Client: The target is a bacterial NIF system FeS cluster assembly NifU C-terminal domain-containing protein, with this sequence: MEPYDLLEACKKAISEYVEPSLQMDGGRIEVAGLDGKILQVRLLGTCGSCPSAVRAVLFGIEEELRKHLPEIDFVEAIP

The starting minibinder is: SLLEEARALLKEVSVEAAASPYPSEYAEDVALLSELIDRIKSEDDLERYLAFLRSGRRSVERAGSGKPPFFSAERLKERLAQ

In silico complex, binder last:
Amino acid sequence: MEPYDLLEACKKAISEYVEPSLQMDGGRIEVAGLDGKILQVRLLGTCGSCPSAVRAVLFGIEEELRKHLPEIDFVEAIP
Amino acid sequence: SLLEEARALLKEVSVEAAASPYPSEYAEDVALLSELIDRIKSEDDLERYLAFLRSGRRSVERAGSGKPPFFSAERLKERLAQ
Repeated sequence: MEPYDLLEACKKAISEYVEPSLQMDGGRIEVAGLDGKILQVRLLGTCGSCPSAVRAVLFGIEEELRKHLPEIDFVEAIP
Repeated sequence: SLLEEARALLKEVSVEAAASPYPSEYAEDVALLSELIDRIKSEDDLERYLAFLRSGRRSVERAGSGKPPFFSAERLKERLAQ
């Protein structure tokens, strides 16, 4: 890619490192976009139903994503 | 300027949060954001702050649909280089 495309890098990292774990629990994740360095995702399936569970899942996704893309600040769930 | 944008947006989010179904839950986050804006020293951190405010505003807008708020300014505080 030239120039560097952070959104595409995020999609690749989500697919490779995050989605398999979510799918094992019956969850799915869809990358919706970026706002600055905030990755916007939709959490689908069972992982999106409980507020406390959503926070824990998003925090885990944030930590995993930052291992591969340290410039990402936050992950936000959108409808 | 970015600082002027951030201060204006913070004011808008503060009003919207106070009018939301979860005003006490947002009050701590708004207070922390008000404290943090005075400590921002770089344009990168200011852009980070602005993006976080936009995210929080979306959370406040969704609060009326029954979803719990996901607007935790402690995460921003940790990300800004303490």

Consultant: The structures and the effects on binding that I describe all come from computation, not measurement.

Client: What happens with Arg48His, Arg54His, Arg75Ile and Arg79Gln together in the binder?

Consultant: That variant is predicted to be strongly damaging. In the starting design, Arg48 and Arg79 form salt bridges with the target's Asp73, Arg54 with its Asp35, and Arg75 with its Glu62. The variant cannot be placed reliably, plausibly because so much complementary charge disappears. The start remains the incumbent.

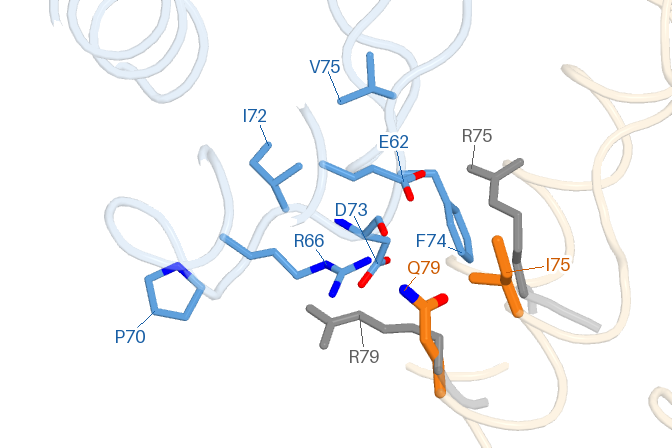
Arg79Gln and Arg75Ile overlaid on the earlier pose near target Glu62, Asp73 and Phe74, with old side chains gray, new ones orange and target residues blue. The close-ups each come from a single predicted structure, whose polar contacts are dashed; the text counts only contacts that most of the models share.

Client: What about Ala51Val, Ser55His, Arg75Leu and Leu76Lys?

Consultant: These are also predicted to be very damaging. Ala51 originally rests against the target's Ile38, Ser55 hydrogen-bonds to its Glu76, Arg75 pairs with its Glu62, and Leu76 lies against its Phe74. No dependable binding arrangement emerges, and the blame cannot be divided.

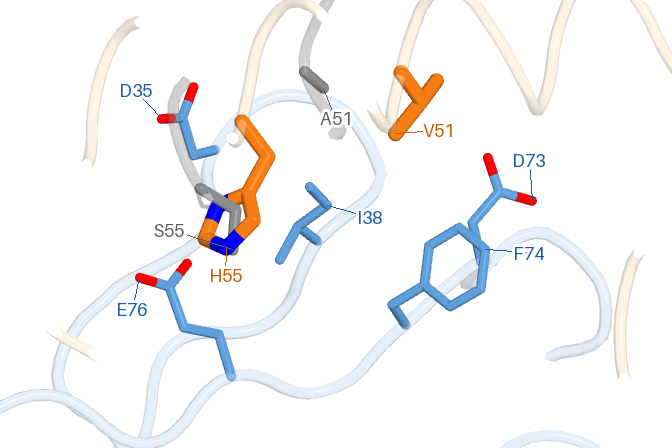
Ser55His and Ala51Val near target Ile38 and Glu76.

Client: And Arg48Lys, Arg54Ile, Ser55Arg and Arg62Tyr?

Consultant: Again the prediction is severely damaging. The original residues all make polar contacts with the target's acids: Arg48 with Asp73, Arg54 with Asp35, and Ser55 and Arg62 with Glu76. Despite the positive charges at binder positions 48 and 55, the complex is too uncertain to interpret.

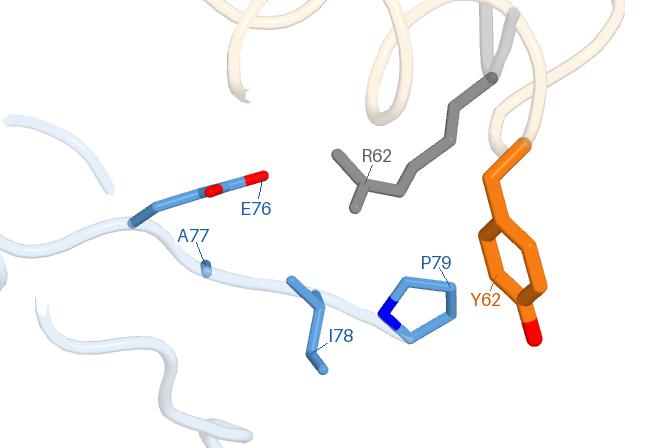
Arg62Tyr overlaid on the earlier pose beside target Glu76, Ile78 and Pro79.

Client: How does Ala27Glu do alone?

Consultant: It is predicted to be strongly damaging, with no trustworthy placement on the target. Ala27, in the binder's second helix, has no lasting target contact, so contacts don't explain this. A larger, charged side chain might disturb the binder's own fold.

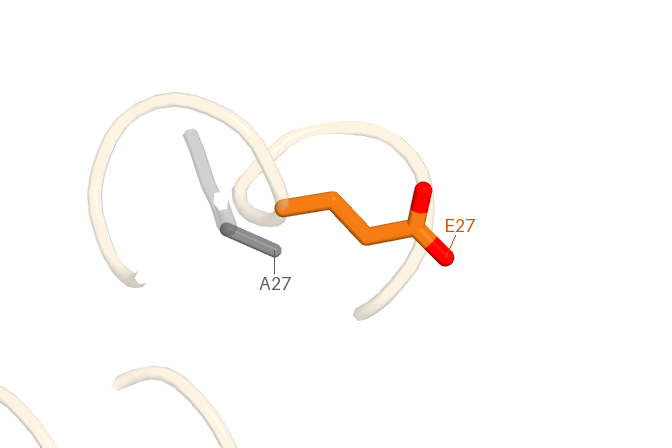
Ala27Glu overlaid on the earlier pose, with no target residue close enough to draw.

Client: What does Glu78Arg do?

Consultant: It is predicted to be tolerated, leaving things about level. Glu78, in the fourth helix, makes no consistent target contact. Arginine reaches the target's Phe59 but sits near its similarly charged Arg66, while the binder's Ala51 and Arg54 lose their partners. Gains and losses may cancel, and the incumbent stays.

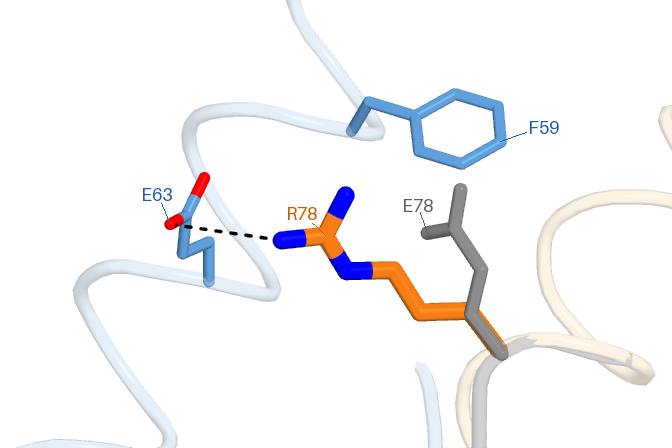
Glu78Arg near target Phe59 and Glu63, with the old binder overlaid on the new pose.

Client: Suppose we combine Leu3Arg, Gly56Ala, Arg62Gln and Phe70His?

Consultant: That is predicted to be advantageous, and it becomes the incumbent. Binder positions 3 and 56 stay off the target. Gln62 gives up arginine's contacts with the target's Glu76 and Ile78 but still touches Pro79. In the loop, His70 meets the target's Val54, whereas phenylalanine lay against Arg55 and Leu58. Alanine could stabilize the third helix better than glycine, but no substitution can be credited individually.

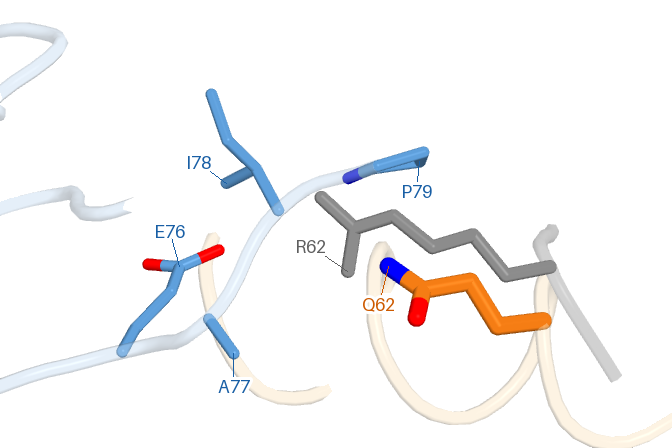
Arg62Gln beside target Glu76, Ile78 and Pro79.

Client: On that background, what about Ala51Val, Arg58Val and Lys67Arg?

Consultant: The predicted effect is heavily damaging, and the binding arrangement becomes unclear. Lys67 has no stable partner and Ala51 touches the target's Ile38, but Arg58 bridges the target's Asp35 and Glu76. Valine cannot pair with either acid, making that substitution a reasonable suspect.

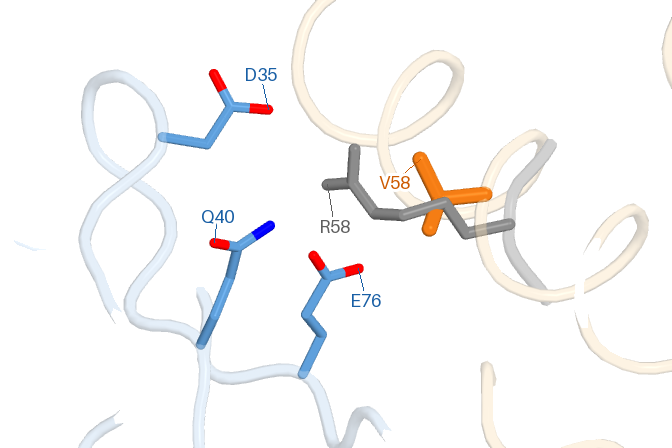
Arg58Val near target Asp35, Gln40 and Glu76.

Client: And Ser20Thr, Leu32Glu and Lys67His?

Consultant: This variant is predicted to be advantageous and takes over as incumbent. Binder positions 20 and 32 have no regular target contact before or after, while His67 now packs against the target's Pro79. Elsewhere, the binder's Tyr22 gains the target's Pro51, and its Glu25 and Tyr26 engage the target's Arg55, Glu25 through a salt bridge. This broader footprint may outweigh losing the bridge from Arg54 to the target's Asp35.

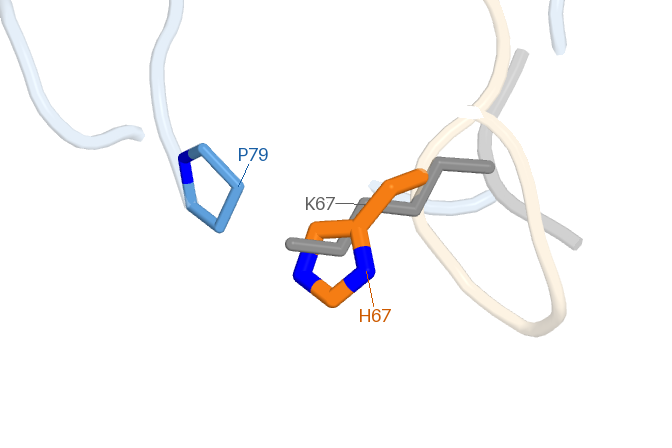
Lys67His beside target Pro79, with the old binder overlaid on the new pose.

Client: What comes of Arg48His, His70Ile, Glu78Thr and Arg79Met?

Consultant: They are predicted to be strongly damaging. His48 and Met79 lose the arginines' salt bridges with the target's Asp73. In the incumbent, His70 hydrogen-bonds to the backbone of the target's Ala77; isoleucine offers only packing, on Val54, Arg55 and Leu58. Thr78 loses glutamate's contacts with the target's Phe59 and Glu63. Nonpolar contact seems a poor exchange for these polar links.

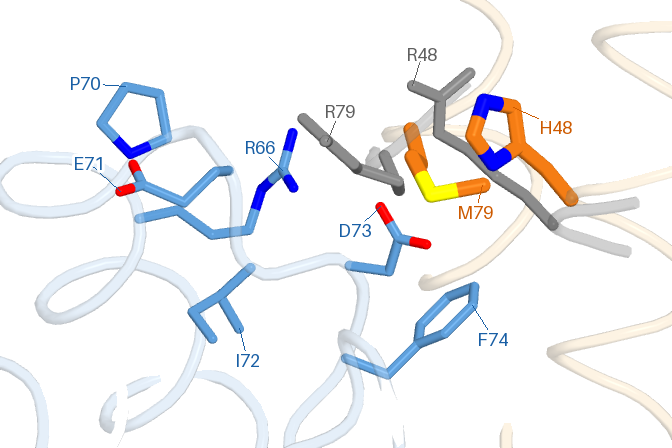
Arg79Met and Arg48His around target Asp73 and Phe74.

Client: How about His67Phe, His70Phe and Arg75Gln?

Consultant: The set is predicted to be damaging. Phe67 extends its packing from the target's Pro79 to Ala77 and Ile78, but Phe70 lacks histidine's hydrogen bond to Ala77. Gln75 merely touches the target's Glu62, where arginine forms a salt bridge, packs on Leu58 and Phe59, and hydrogen-bonds to the Val75 backbone. The extra aromatic contact apparently cannot compensate.

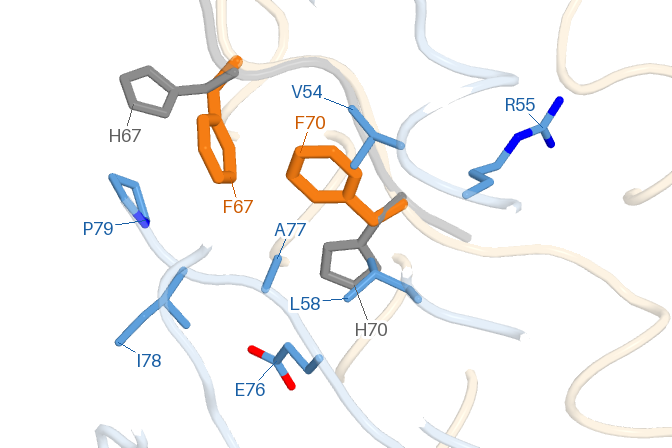
His70Phe and His67Phe near target Val54, Leu58, Ala77 and Pro79.

Client: What about Arg79Trp by itself?

Consultant: The prediction is severely damaging. Tryptophan still packs against the target's Arg66, Asp73 and Phe74, and removes the like charge near Arg66. However, the salt bridge to Asp73 and the hydrogen bond to the target's Pro70 backbone both go. This isolated substitution suggests that arginine's polar interactions matter more than bulk here.

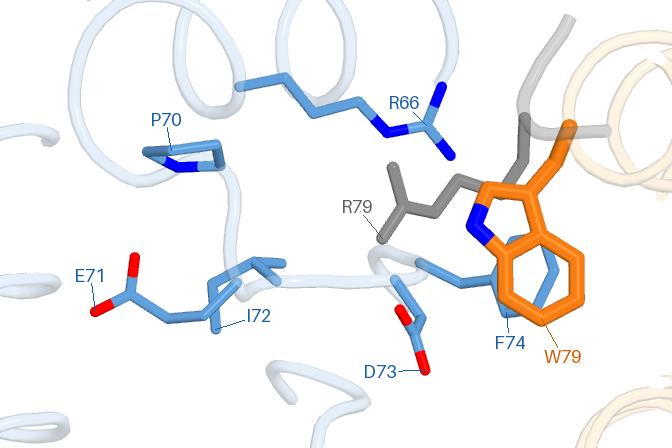
Arg79Trp among target Arg66, Pro70, Asp73 and Phe74.

Client: And Gly66Ser, Pro69Trp and Arg79Asn?

Consultant: Together they are predicted to be very damaging. Ser66 loses glycine's faint contact with the target, while Trp69 reaches the target's Val54 and Ala77 instead of grazing Arg55. Asn79 hydrogen-bonds to the target's Asp73 but cannot form a salt bridge. The binder's Tyr22, Glu25 and Tyr26 also lose contacts, perhaps because replacing glycine and proline reshapes the loop.

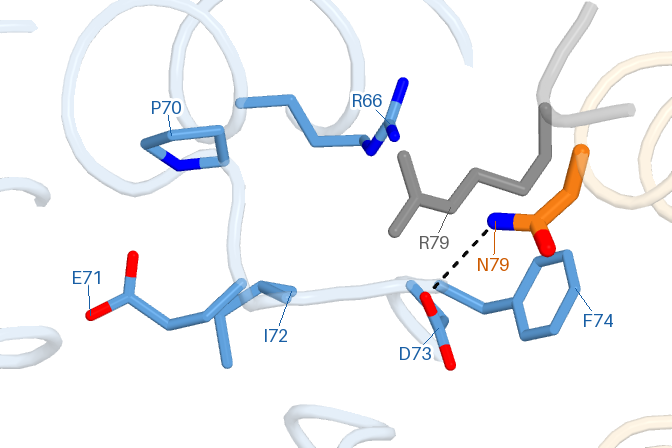
Arg79Asn near target Pro70, Asp73 and Phe74.

Client: What do Ser55His, Phe71Gly and Arg75Gln give?

Consultant: A strongly damaging prediction, without a credible complex. They replace the serine bonded to the target's Glu76 and the arginine paired with its Glu62. Phe71 only brushes the target's Arg55, though it might support the binder's loop.

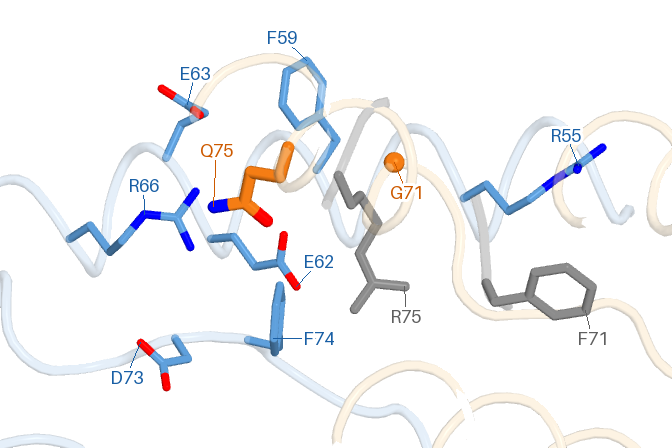
Arg75Gln and Phe71Gly overlaid on the earlier pose near target Arg55, Phe59 and Glu62.

Client: What if the only substitution is Ser55Asp?

Consultant: It is predicted to be highly damaging, leaving the binder's placement unresolved. Serine hydrogen-bonds to the target's Glu76, which aspartate would probably repel. Variants with histidine or arginine here also fare badly, albeit with other changes, so a small, neutral hydrogen-bond donor may fit best.

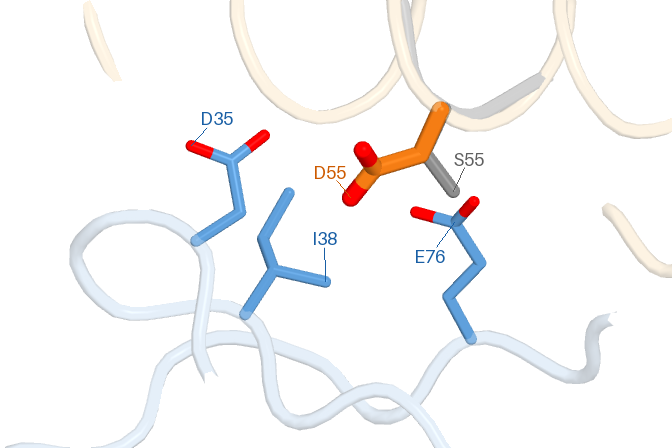
Ser55Asp overlaid on the earlier pose near target Asp35, Ile38 and Glu76.

Client: How do His67Met, His70Ala and Glu74Ile fare?

Consultant: They are predicted to be strongly damaging. Met67 leaves the target's Pro79, and Ile74 leaves its Phe59. Ala70 touches only the target's Arg55, giving up Leu58, Glu76 and Ala77. New salt bridges appear from the binder's Arg75 and Arg79, but seemingly cannot offset the lost packing.

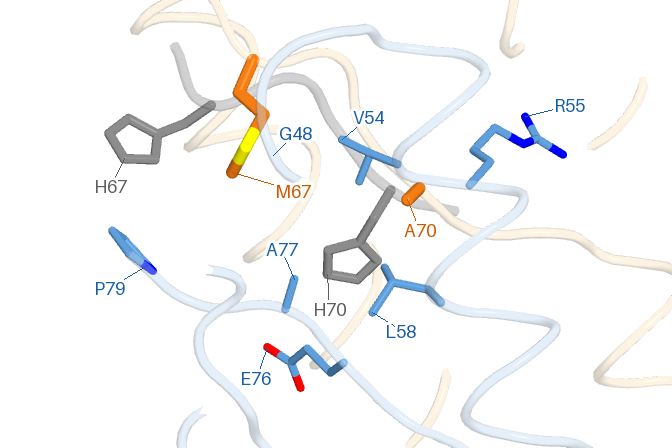
His70Ala and His67Met near target Arg55, Leu58, Ala77 and Pro79.

Client: And Glu25Ala, Glu74Arg and Arg79Gln?

Consultant: Here too the predicted result is very damaging. Ala25 keeps the target's Pro51 but loses the salt bridge to its Arg55, and Gln79 keeps Phe74 but loses the bridge to Asp73. Arg74 touches the target's Phe59 as glutamate does, so the broken charge pairs are likelier causes.

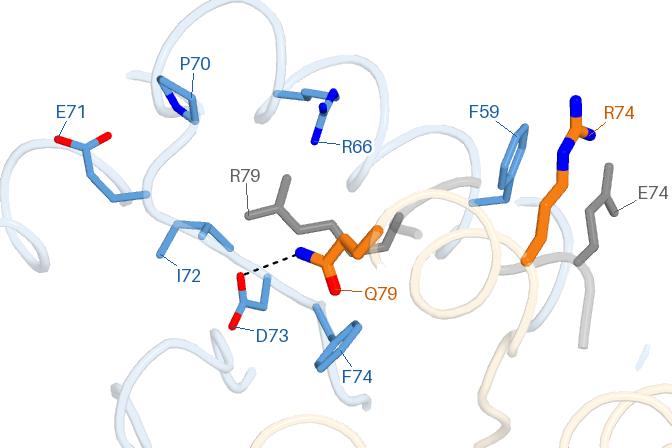
Arg79Gln and Glu74Arg near target Phe59, Asp73 and Phe74.

Client: What about Glu25Tyr, Gly66Lys and Arg75Val?

Consultant: That combination is predicted to be severely damaging. Tyr25 retains a backbone hydrogen bond with the target's Arg55, and Val75 touches its Glu62 and Phe74, but both lose their salt bridges. Lys66 finds no partner. Staying in contact appears insufficient without the matching charge.

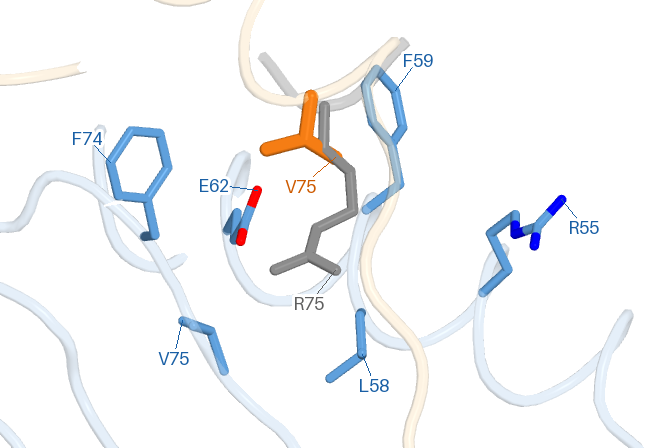
Arg75Val near target Leu58, Phe59, Glu62 and Phe74.

Client: What does Glu78Arg do in the current incumbent?

Consultant: Now it is predicted to be advantageous, and it is carried forward. In this design, Glu78 packs against the target's Phe59 and Glu63, putting like charges together. Arginine keeps the packing and forms a salt bridge with Glu63. That bridge is absent when the same substitution is made in the starting design, which probably explains the different outcomes.

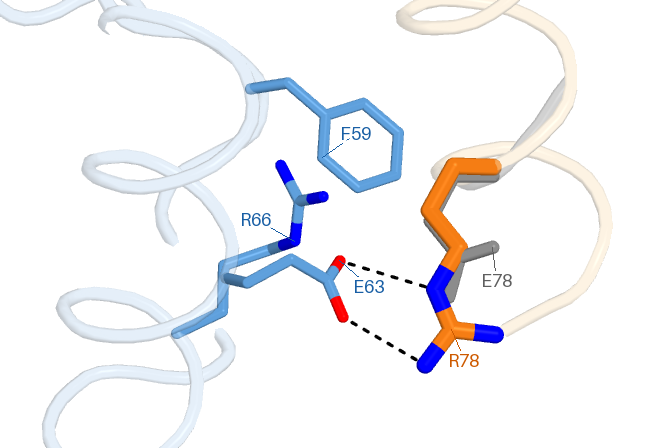
Glu78Arg beside target Phe59, Glu63 and Arg66.

Client: And Ser72Asp?

Consultant: It is predicted to be damaging, so the incumbent stands. Ser72, in the loop, packs against the target's Arg55. Aspartate might be expected to pair with that arginine, but hardly reaches it. The binder's Gln82 also loses its packing on the target's Arg66. Opposite charge probably helps only when the geometry allows pairing.

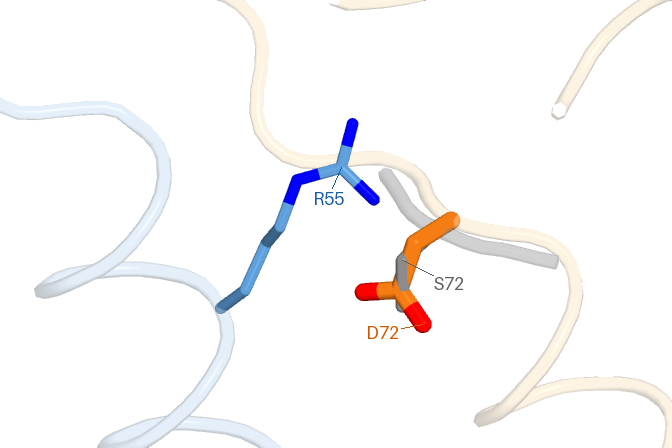
Ser72Asp beside target Arg55.

Client: Which design comes out best overall?

Consultant: The one carrying Leu3Arg, Ser20Thr, Leu32Glu, Gly56Ala, Arg62Gln, Lys67His, Phe70His and Glu78Arg. It is predicted to bind far better than the start, with a confidently modelled interface. Its sequence is: SLREEARALLKEVSVEAAATPYPSEYAEDVAELSELIDRIKSEDDLERYLAFLRSARRSVEQAGSGHPPHFSAERLKRRLAQ

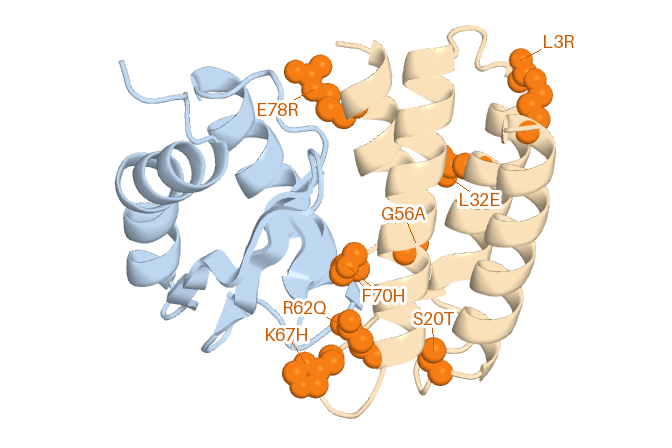
The whole final complex, with the target pale blue, the binder pale orange and side chains that differ from the start as orange spheres.

Client: So what does this target want from a binder?

Consultant: The predictions favor arginines on the third and fourth helices facing the target's acids: Arg48 and Arg79 at Asp73, Arg58 at Asp35 and Glu76, Arg75 at Glu62, and Arg78 at Glu63. Single substitutions support Arg78 and Arg79 directly, while evidence for the others comes from combinations. The target's Arg55 takes the opposite charge, from the binder's Glu25 and Asp29.

Between these pairs, the predictions favor a small, neutral Ser55 at the target's Glu76. The best design also places Phe52 and Leu76 against the target's Phe74, Tyr22 against its Pro51, and Tyr26 against its Arg55. In the loop, histidines appear to suit positions 67 and 70, meeting the target's Pro79 and its surface around Leu58 and Ala77.

They argue against trading the fourth helix's salt bridges for hydrophobic bulk, and against acids at binder positions 27, 55 and 72. Added charge looks most useful where it can actually pair with the target, especially where it replaces a repulsion.